# Shaping a minibinder for SecB

A binding site where hydrophobic side chains lie among acids and bases poses a chemical problem: a binder must cover the greasy surface without burying charges that have no partner. The strands and neighboring loops of the preprotein translocase subunit SecB from Nitrosomonas nitrosa offer such a site. All structures here are computed, and every effect on binding is an estimate that no experiment has checked.

Target sequence: MLPSLIQLIKICFVGIKVWPHDPDRPTVQDATSFDFNGVEIQEGSETHILNNDEDQSFYRVILRVSIANRVGKIAPYDVDVCVYGDFHINKNVPIEEREDLITVNGCSMLYGAIREQVMTLSARSIHGMLILPTVHFRDKIKKREEPPSRKQPKTRKPKASG

Starting binder, 90 residues: NIEETNRYFAIVLIADILDFLREIENSDDDSPELREALRKARQARRAYRRYARLADEGDPDAHDAYQDLKRAFKEFTEALNAWRRYLRRQ

Backbone model:
């Protein structure tokens, strides 16, 4: 097994809230094998460069995941977790690609840490252990790369092709 | 909720600003680069304070104030990096 081009060097939980819903409410379900279909799970992230020692190789990703249970299907717990991680990215990665790669891979790593914290905090809680669903972060690359202000419009018809 | 997310993220930004301000209390450096980084740190701290007040009040301008804070923090980070490059060349 070879180490990745992106390495987590520090992790810090900014806040962790896991709180059970009232067990006397008719919509509260046991967390064991809970189906998240229909649950509103909110997510936000930011990526910041940490320093510029000429190589621009250290970045921070901040990730928040929350289940507020205000709309949609009600989960057994309210969840609100914010974490950041500091990452080193190998100099061989082109500078213009680094932020997107760190955002996608960093959010994935931090989400795993959030899942573990939620599992741990809920494991002996009144509705049982909650395991957050697996998710993917590839859409963050598309959002960052594609405000479509390209160098030239790609929607122009080719001039010479018949 | 974007406003709740911004409150968390602002905490991360102000923590970095305050860490820098504490770090330089023990510094003997008197370079223009450090003075500029300090000026930007104070600007970012003011932007944080304005954001935090508006957010606590539920003011709809809190979102724009958060964007101002992000901009000020980026400028602080750039100045901090310039100072670090200066120190390396000493």
């Amino acid at each position: 097994m070879l180490p990745s081009l992106i390495q987590l060097i520090k992790i810090c939980f900014v806040g962790i809230k896991v709180w059970p819903h009232d067990p006397d409410r008719p919509t509260v379900q046991d967390a064991t094998s809970f189906d998240f279909n229909g649950v509103e799970i909110q997510e936000g992230s930011e990526t910041h460069i940490l320093n510029n020692d000429e190589d621009q190789s250290f970045y921070r990703v901040i990730l928040r995941v929350s289940i507020a249970n205000r709309v949609g299907k009600i989960a057994p717990y309210d969840v609100d977790v914010c974490v950041y991680g500091d990452f080193h990215i190998n100099k061989n990665v082109p500078i213009e690609e680094r932020e997107d790669l760190i955002t996608v891979n960093g959010c994935s790593m931090l989400y795993g840490a959030i899942r573990e914290q939620v599992m741990t905090l809920s494991a002996r809680s009144i509705h049982g252990m909650l395991i957050l669903p697996t998710v993917h972060f590839r859409d963050k690359i598309k959002k960052r790369e594609e405000p479509p202000s390209r160098k030239q419009p790609k929607t122009r018809k080719p001039k010479a092709s018949g | 909720n974007i406003e709740e997310t911004n409150r968390y993220f602002a905490i991360v930004l102000i923590a970095d600003i305050l860490d820098f301000l504490r770090e330089i209390e023990n510094s003997d450096d008197d370079s223009p680069e450090l003075r500029e980084a300090l000026r930007k740190a104070r600007q970012a701290r003011r932007a944080y304070r304005r954001y935090a007040r508006l957010a606590d009040e539920g003011d709809p301008d809190a979102h724009d104030a958060y964007q101002d804070l992000k901009r000020a923090f980026k400028e602080f980070t750039e100045a901090l990096n310039a100072w670090r490059r200066y120190l390396r060349r000493q």

The binder lays helix 1 across the target's strands, while helix 3 reaches target Glu46 and the loop around Asn51. Each candidate makes swaps in the baseline, the best binder so far.

## 1. What happens on changing phenylalanine 9 to leucine and valine 12 to alanine?

Predicted affinity is lower, so the starting design remains the baseline. On helix 1, binder Phe9 rests against target Gly44, Ser45, Glu46, Ile62, Arg64 and Cys82, while binder Val12 meets target Ile62 and Tyr84. The candidate has no reliable modeled pose. Smaller side chains may leave this patch underfilled, though neither swap is tested alone.

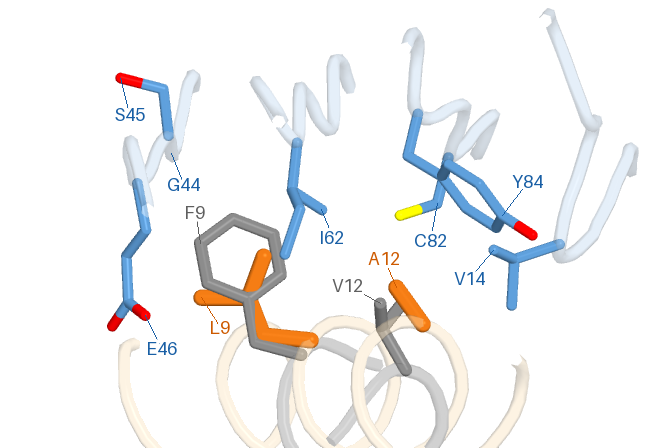
Phenylalanine 9 to leucine and valine 12 to alanine, with old side chains gray, new ones orange, and target residues including Ile62, Cys82 and Tyr84 blue. Only one of the repeated predictions is pictured each time, with dashes for its possible hydrogen bonds; the text goes by what most predictions agree on, which may be fewer bonds.

## 2. What follows from phenylalanine 9 to serine with aspartate 16 to valine?

The predicted loss is large, and both swaps are dropped. Serine lacks the broad ring of binder Phe9, and valine cannot reproduce the salt bridge from binder Asp16, farther along helix 1, to target Arg60. The candidate cannot be placed with confidence, so the loss of both packing and charge pairing is an inference.

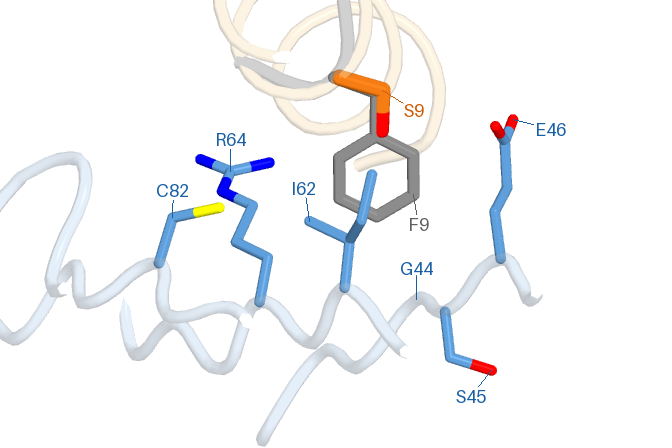
Phenylalanine 9 to serine, laid onto the earlier design's pose, near target Gly44, Ile62, Arg64 and Cys82.

## 3. How does the binder respond to arginine 84 to tyrosine and arginine 85 to threonine?

Predicted affinity is about the same, and the baseline stays. Late in helix 3, binder Arg84 leans on target Asn51, whereas tyrosine finds no lasting partner. Binder Arg85 only grazes target Asn52 and Glu54, and threonine grazes target Asp53. These peripheral contacts seem to contribute little in this baseline.

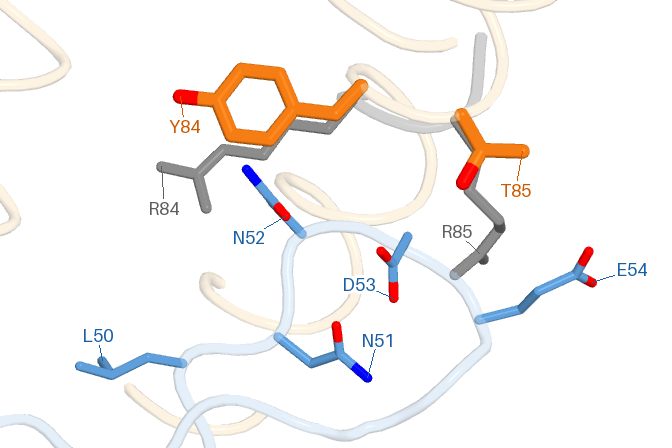
Arginine 84 to tyrosine and arginine 85 to threonine, beside target Leu50 through Glu54.

## 4. What comes of isoleucine 2 to glutamine and alanine 15 to glutamate?

The pair brings a predicted gain and enters the baseline. Neither helix 1 position holds a steady contact with the target before or after. Elsewhere, binder Glu4 no longer sits close to the like charge of target Asp80, which may ease repulsion, but the swapped residues' own contacts do not explain the result.

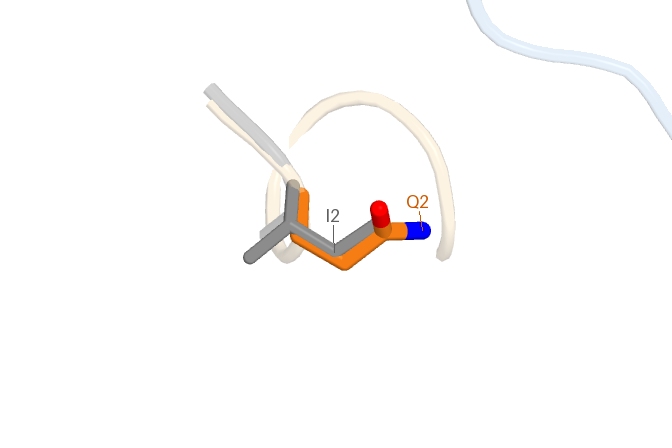
Isoleucine 2 to glutamine, with no target residue close enough to draw.

## 5. What is the effect of valine 12 to leucine with arginine 88 to tyrosine?

Predicted affinity is far lower, and the candidate is set aside. Binder Val12 fits against target Ile62 and Tyr84, where the longer leucine may be crowded. On helix 3, tyrosine removes the charge that pairs binder Arg88 with target Asp53. No dependable pose emerges, and either swap could be responsible.

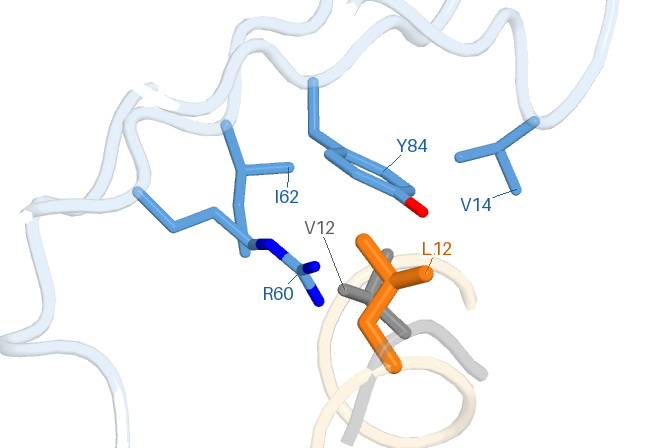
Valine 12 to leucine, among target Val14, Arg60, Ile62 and Tyr84.

## 6. How do leucine 13 to threonine and lysine 70 to leucine fare?

Together they are predicted to be harmful, so neither is kept. Binder Leu13 brushes target His48, and threonine makes no steady contact. On helix 3, binder Lys70 forms a salt bridge with target Glu46, while leucine only skims target Glu46 and His48. The missing charge pair is a plausible cause, although it is not isolated.

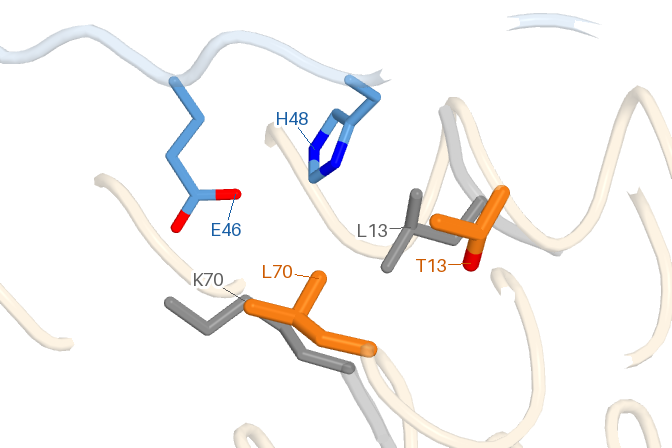
Lysine 70 to leucine and leucine 13 to threonine, with target Glu46 and His48.

## 7. What happens with glutamate 4 to lysine and aspartate 16 to glutamine?

The swaps are predicted to be harmless but bring no gain, and the baseline stands. On helix 1, binder Glu4 pairs with target Arg64 and Arg70. Lysine pairs with target Asp80 instead, while lying against the like-charged Arg64. Binder Gln16 retains target Arg60 through a hydrogen bond in place of a salt bridge. These replacements may compensate for the old contacts, even though binder Asn1 and Tyr8 lose hydrogen bonds to target Gln42 and Asp80, respectively.

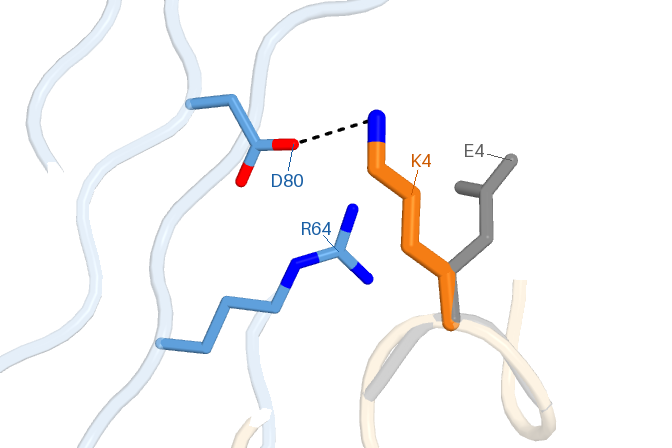
Glutamate 4 to lysine, with the old binder laid onto the new pose, near target Arg64 and Asp80.

## 8. What results from threonine 5 to isoleucine and aspartate 16 to asparagine?

A large predicted loss leaves the baseline unchanged. Binder Thr5, on helix 1, touches and hydrogen-bonds to target Arg64, and isoleucine has no hydroxyl to offer. Asparagine removes the charge facing target Arg60. Since neutral glutamine is tolerated at position 16 in candidate 7, suspicion falls on isoleucine, but asparagine is shorter than glutamine and there is no trustworthy pose to consult.

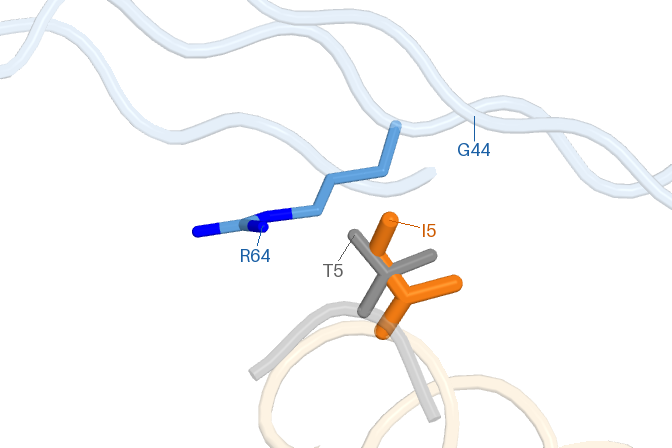
Threonine 5 to isoleucine, next to target Gly44 and Arg64.

## 9. What do glutamate 4 to proline and leucine 13 to glutamate do?

They are predicted to be very harmful and are discarded. Proline cannot make the salt bridges of binder Glu4 to target Arg64 and Arg70, and it may distort helix 1. Binder Glu13 puts a charge where leucine lightly touches target His48, perhaps too near the target's acidic Glu46. Both ideas are tentative because the candidate's placement is uncertain.

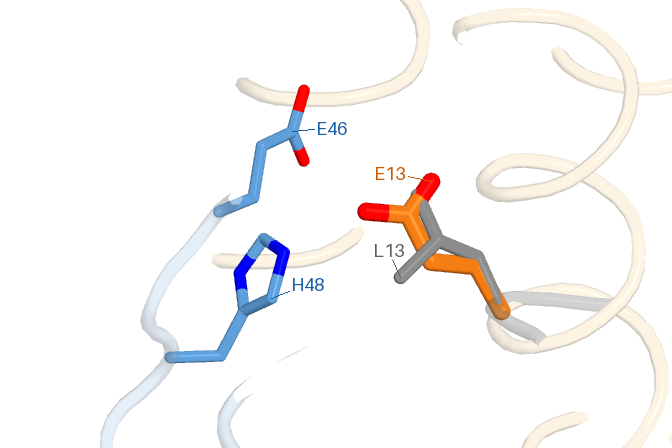
Leucine 13 to glutamate, laid onto the earlier design's pose, beside target Glu46 and His48.

## 10. What follows from tyrosine 8 to leucine with valine 12 to alanine?

Predicted affinity is higher, and this candidate becomes the baseline. On helix 1, binder Tyr8 covers target Val14, Arg64, Asp80 and Cys82 and hydrogen-bonds to Asp80; leucine touches only Arg64 and Cys82. Binder Ala12 keeps valine's contacts with target Ile62 and Tyr84 and adds a backbone hydrogen bond to target Arg60.

Binder Lys70 and Phe73 gain packing against target His48 and Leu50, respectively, while binder Asn1 and Asn81 give up some contact. Smaller side chains may let the helices settle differently. Alanine 12 also appears in candidate 1, which suggests that the predicted loss there comes from replacing Phe9, or that alanine's effect depends on its neighbors.

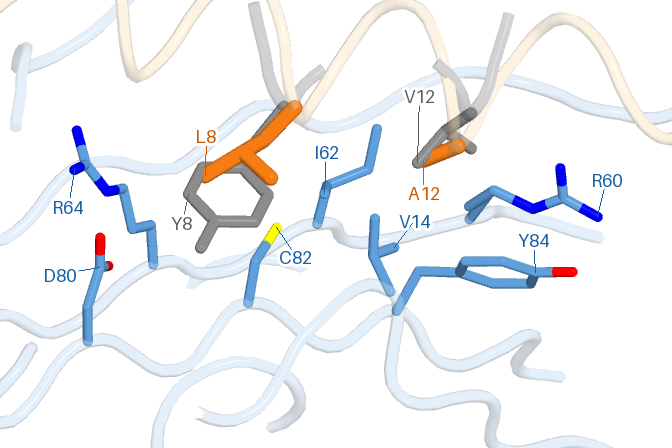
Tyrosine 8 to leucine and valine 12 to alanine, with target residues including Arg60, Ile62, Arg64, Cys82 and Tyr84.

## 11. How does the binder respond to lysine 74 to arginine and glutamate 78 to histidine?

Predicted affinity hardly moves, and neither helix 3 swap is adopted. Binder Arg74 rests against target Asn52, which lysine only brushes. Binder Glu78 touches and hydrogen-bonds to that same asparagine, while histidine bonds to its backbone. Even with new packing between binder Thr77 and target Leu50, this looks like an even trade.

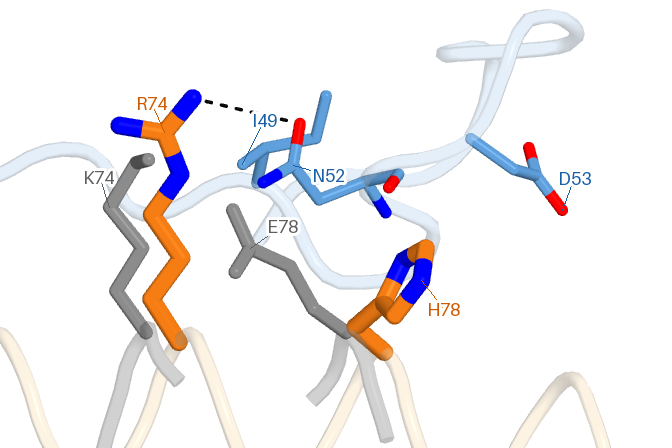
Glutamate 78 to histidine and lysine 74 to arginine, near target Ile49, Asn52 and Asp53.

## 12. What is the effect of leucine 8 to glutamate with arginine 84 to asparagine?

The pair is predicted to be helpful and is carried forward. Binder Glu8 preserves leucine's packing against target Arg64 and Cys82 and adds a salt bridge to Arg64, which may outweigh its closeness to the target's acidic Asp80. Binder position 84 has no steady contact before or after, so glutamate is the likelier contributor, though this is unproven.

Elsewhere, binder Glu15 gains a hydrogen bond to target Tyr84, and binder Asp16 pairs with target Lys10 while nearing the like-charged Asp86. Binder Glu78 loses its hydrogen bond to target Asn52.

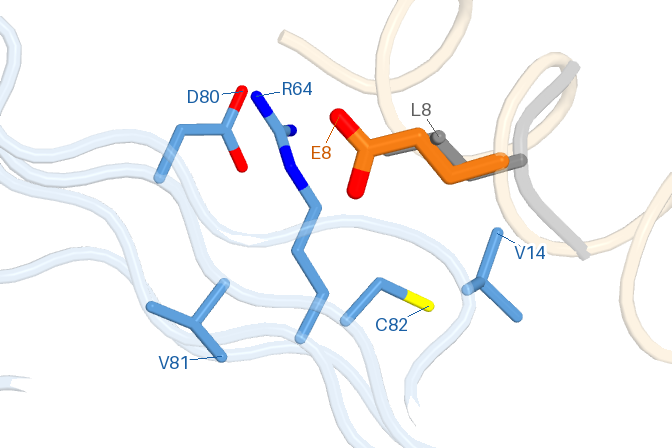
Leucine 8 to glutamate, among target Val14, Arg64, Asp80, Val81 and Cys82.

## 13. What comes of aspartate 16 to valine and asparagine 81 to threonine?

Predicted affinity is much lower, so the baseline holds. Binder Val16 touches target Leu50 but forfeits aspartate's salt bridges to target Lys10 and Arg60. On helix 3, binder Asn81 hydrogen-bonds to the backbone of target Leu50 and lies against Asn51; threonine bonds to Asn51 instead. Binder Glu8 and Leu13 also lose packing against target Arg64 and Ile62, respectively. The new contacts apparently cannot make up for those removed.

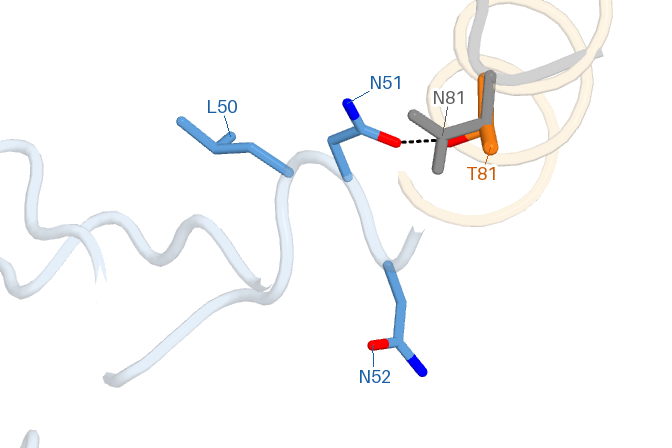
Asparagine 81 to threonine, with the old binder laid onto the new pose, beside target Leu50, Asn51 and Asn52.

## 14. How do aspartate 16 to valine and arginine 85 to lysine fare?

This pair also gives a large predicted loss and is not kept. Binder Val16 scarcely reaches target Leu50 and Arg60. In this baseline, binder Arg85 forms salt bridges with target Asp53 and Glu54, which lysine does not maintain. Binder Glu15 picks up target Arg60, but binder Glu8, Leu13 and Phe73 lose packing. Every candidate with valine 16 fares far worse, suggesting that a nonpolar group suits this charged patch poorly, although it is never tried alone.

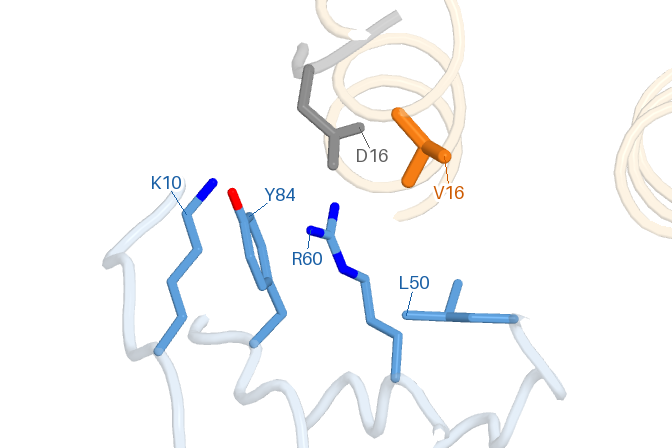
Aspartate 16 to valine, with target Lys10, Leu50, Arg60 and Tyr84.

## 15. What happens with glutamine 43 to leucine and asparagine 81 to threonine?

The result is a predicted loss, and the baseline is retained. Binder position 43, on helix 2, makes no steady target contact in either form. Binder Thr81 lacks asparagine's bond to the backbone of target Leu50 and only skims the loop from there to Asp53. The pose shifts, binder Glu8 and Leu13 lose packing, and binder Asp16 loses its bridge to target Lys10. Asn81 may therefore help seat the whole binder, though an indirect effect of its Leu43 remains possible.

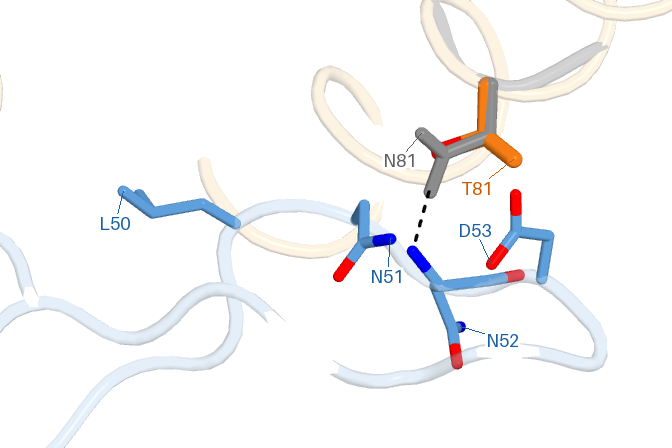
Asparagine 81 to threonine, with the old binder laid onto the new pose, along target Leu50 through Asp53.

## What this target wants from a binder

The best design is candidate 12, whose modeled interface is confident and whose predicted affinity is far higher than the starting design's. Its net swaps are isoleucine 2 to glutamine, tyrosine 8 to glutamate, valine 12 to alanine, alanine 15 to glutamate and arginine 84 to asparagine.

Final sequence: NQEETNREFAIALIEDILDFLREIENSDDDSPELREALRKARQARRAYRRYARLADEGDPDAHDAYQDLKRAFKEFTEALNAWNRYLRRQ

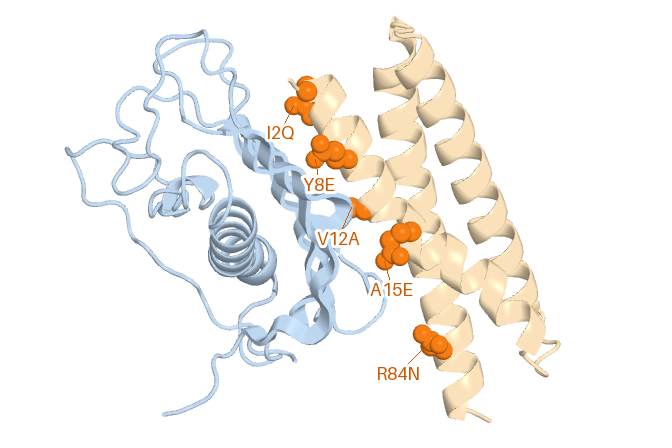
The final complex, with the target pale blue, the binder pale orange, and side chains that differ from the start as orange spheres.

The predictions favor a helix 1 with a hydrophobic center and polar, mostly acidic flanks. At the center, aromatic binder Phe9 covers the strands around target Ile62 and Cys82, and small binder Ala12 fits against target Ile62 and Tyr84. On one flank, binder Glu4, Thr5 and Glu8 engage target Arg64. On the other, binder Glu15 and Asp16 face target Lys10, Arg60 and Tyr84. There is some latitude in charge, since lysine 4 and glutamine 16 are tolerated together.

On helix 3, the models favor a positive binder Lys70 opposite target Glu46, and a binder Asn81 whose amide reaches the backbone of target Leu50. Binder Phe73 adds packing against target His48 and Leu50, while binder Arg85 and Arg88 meet the loop's acids.

Because the swaps come in pairs, the warnings are provisional. The predictions argue against shrinking binder Phe9, enlarging position 12, placing nonpolar side chains at 5, 16 or 70, and introducing proline at 4, polar residues at 13 or threonine at 81.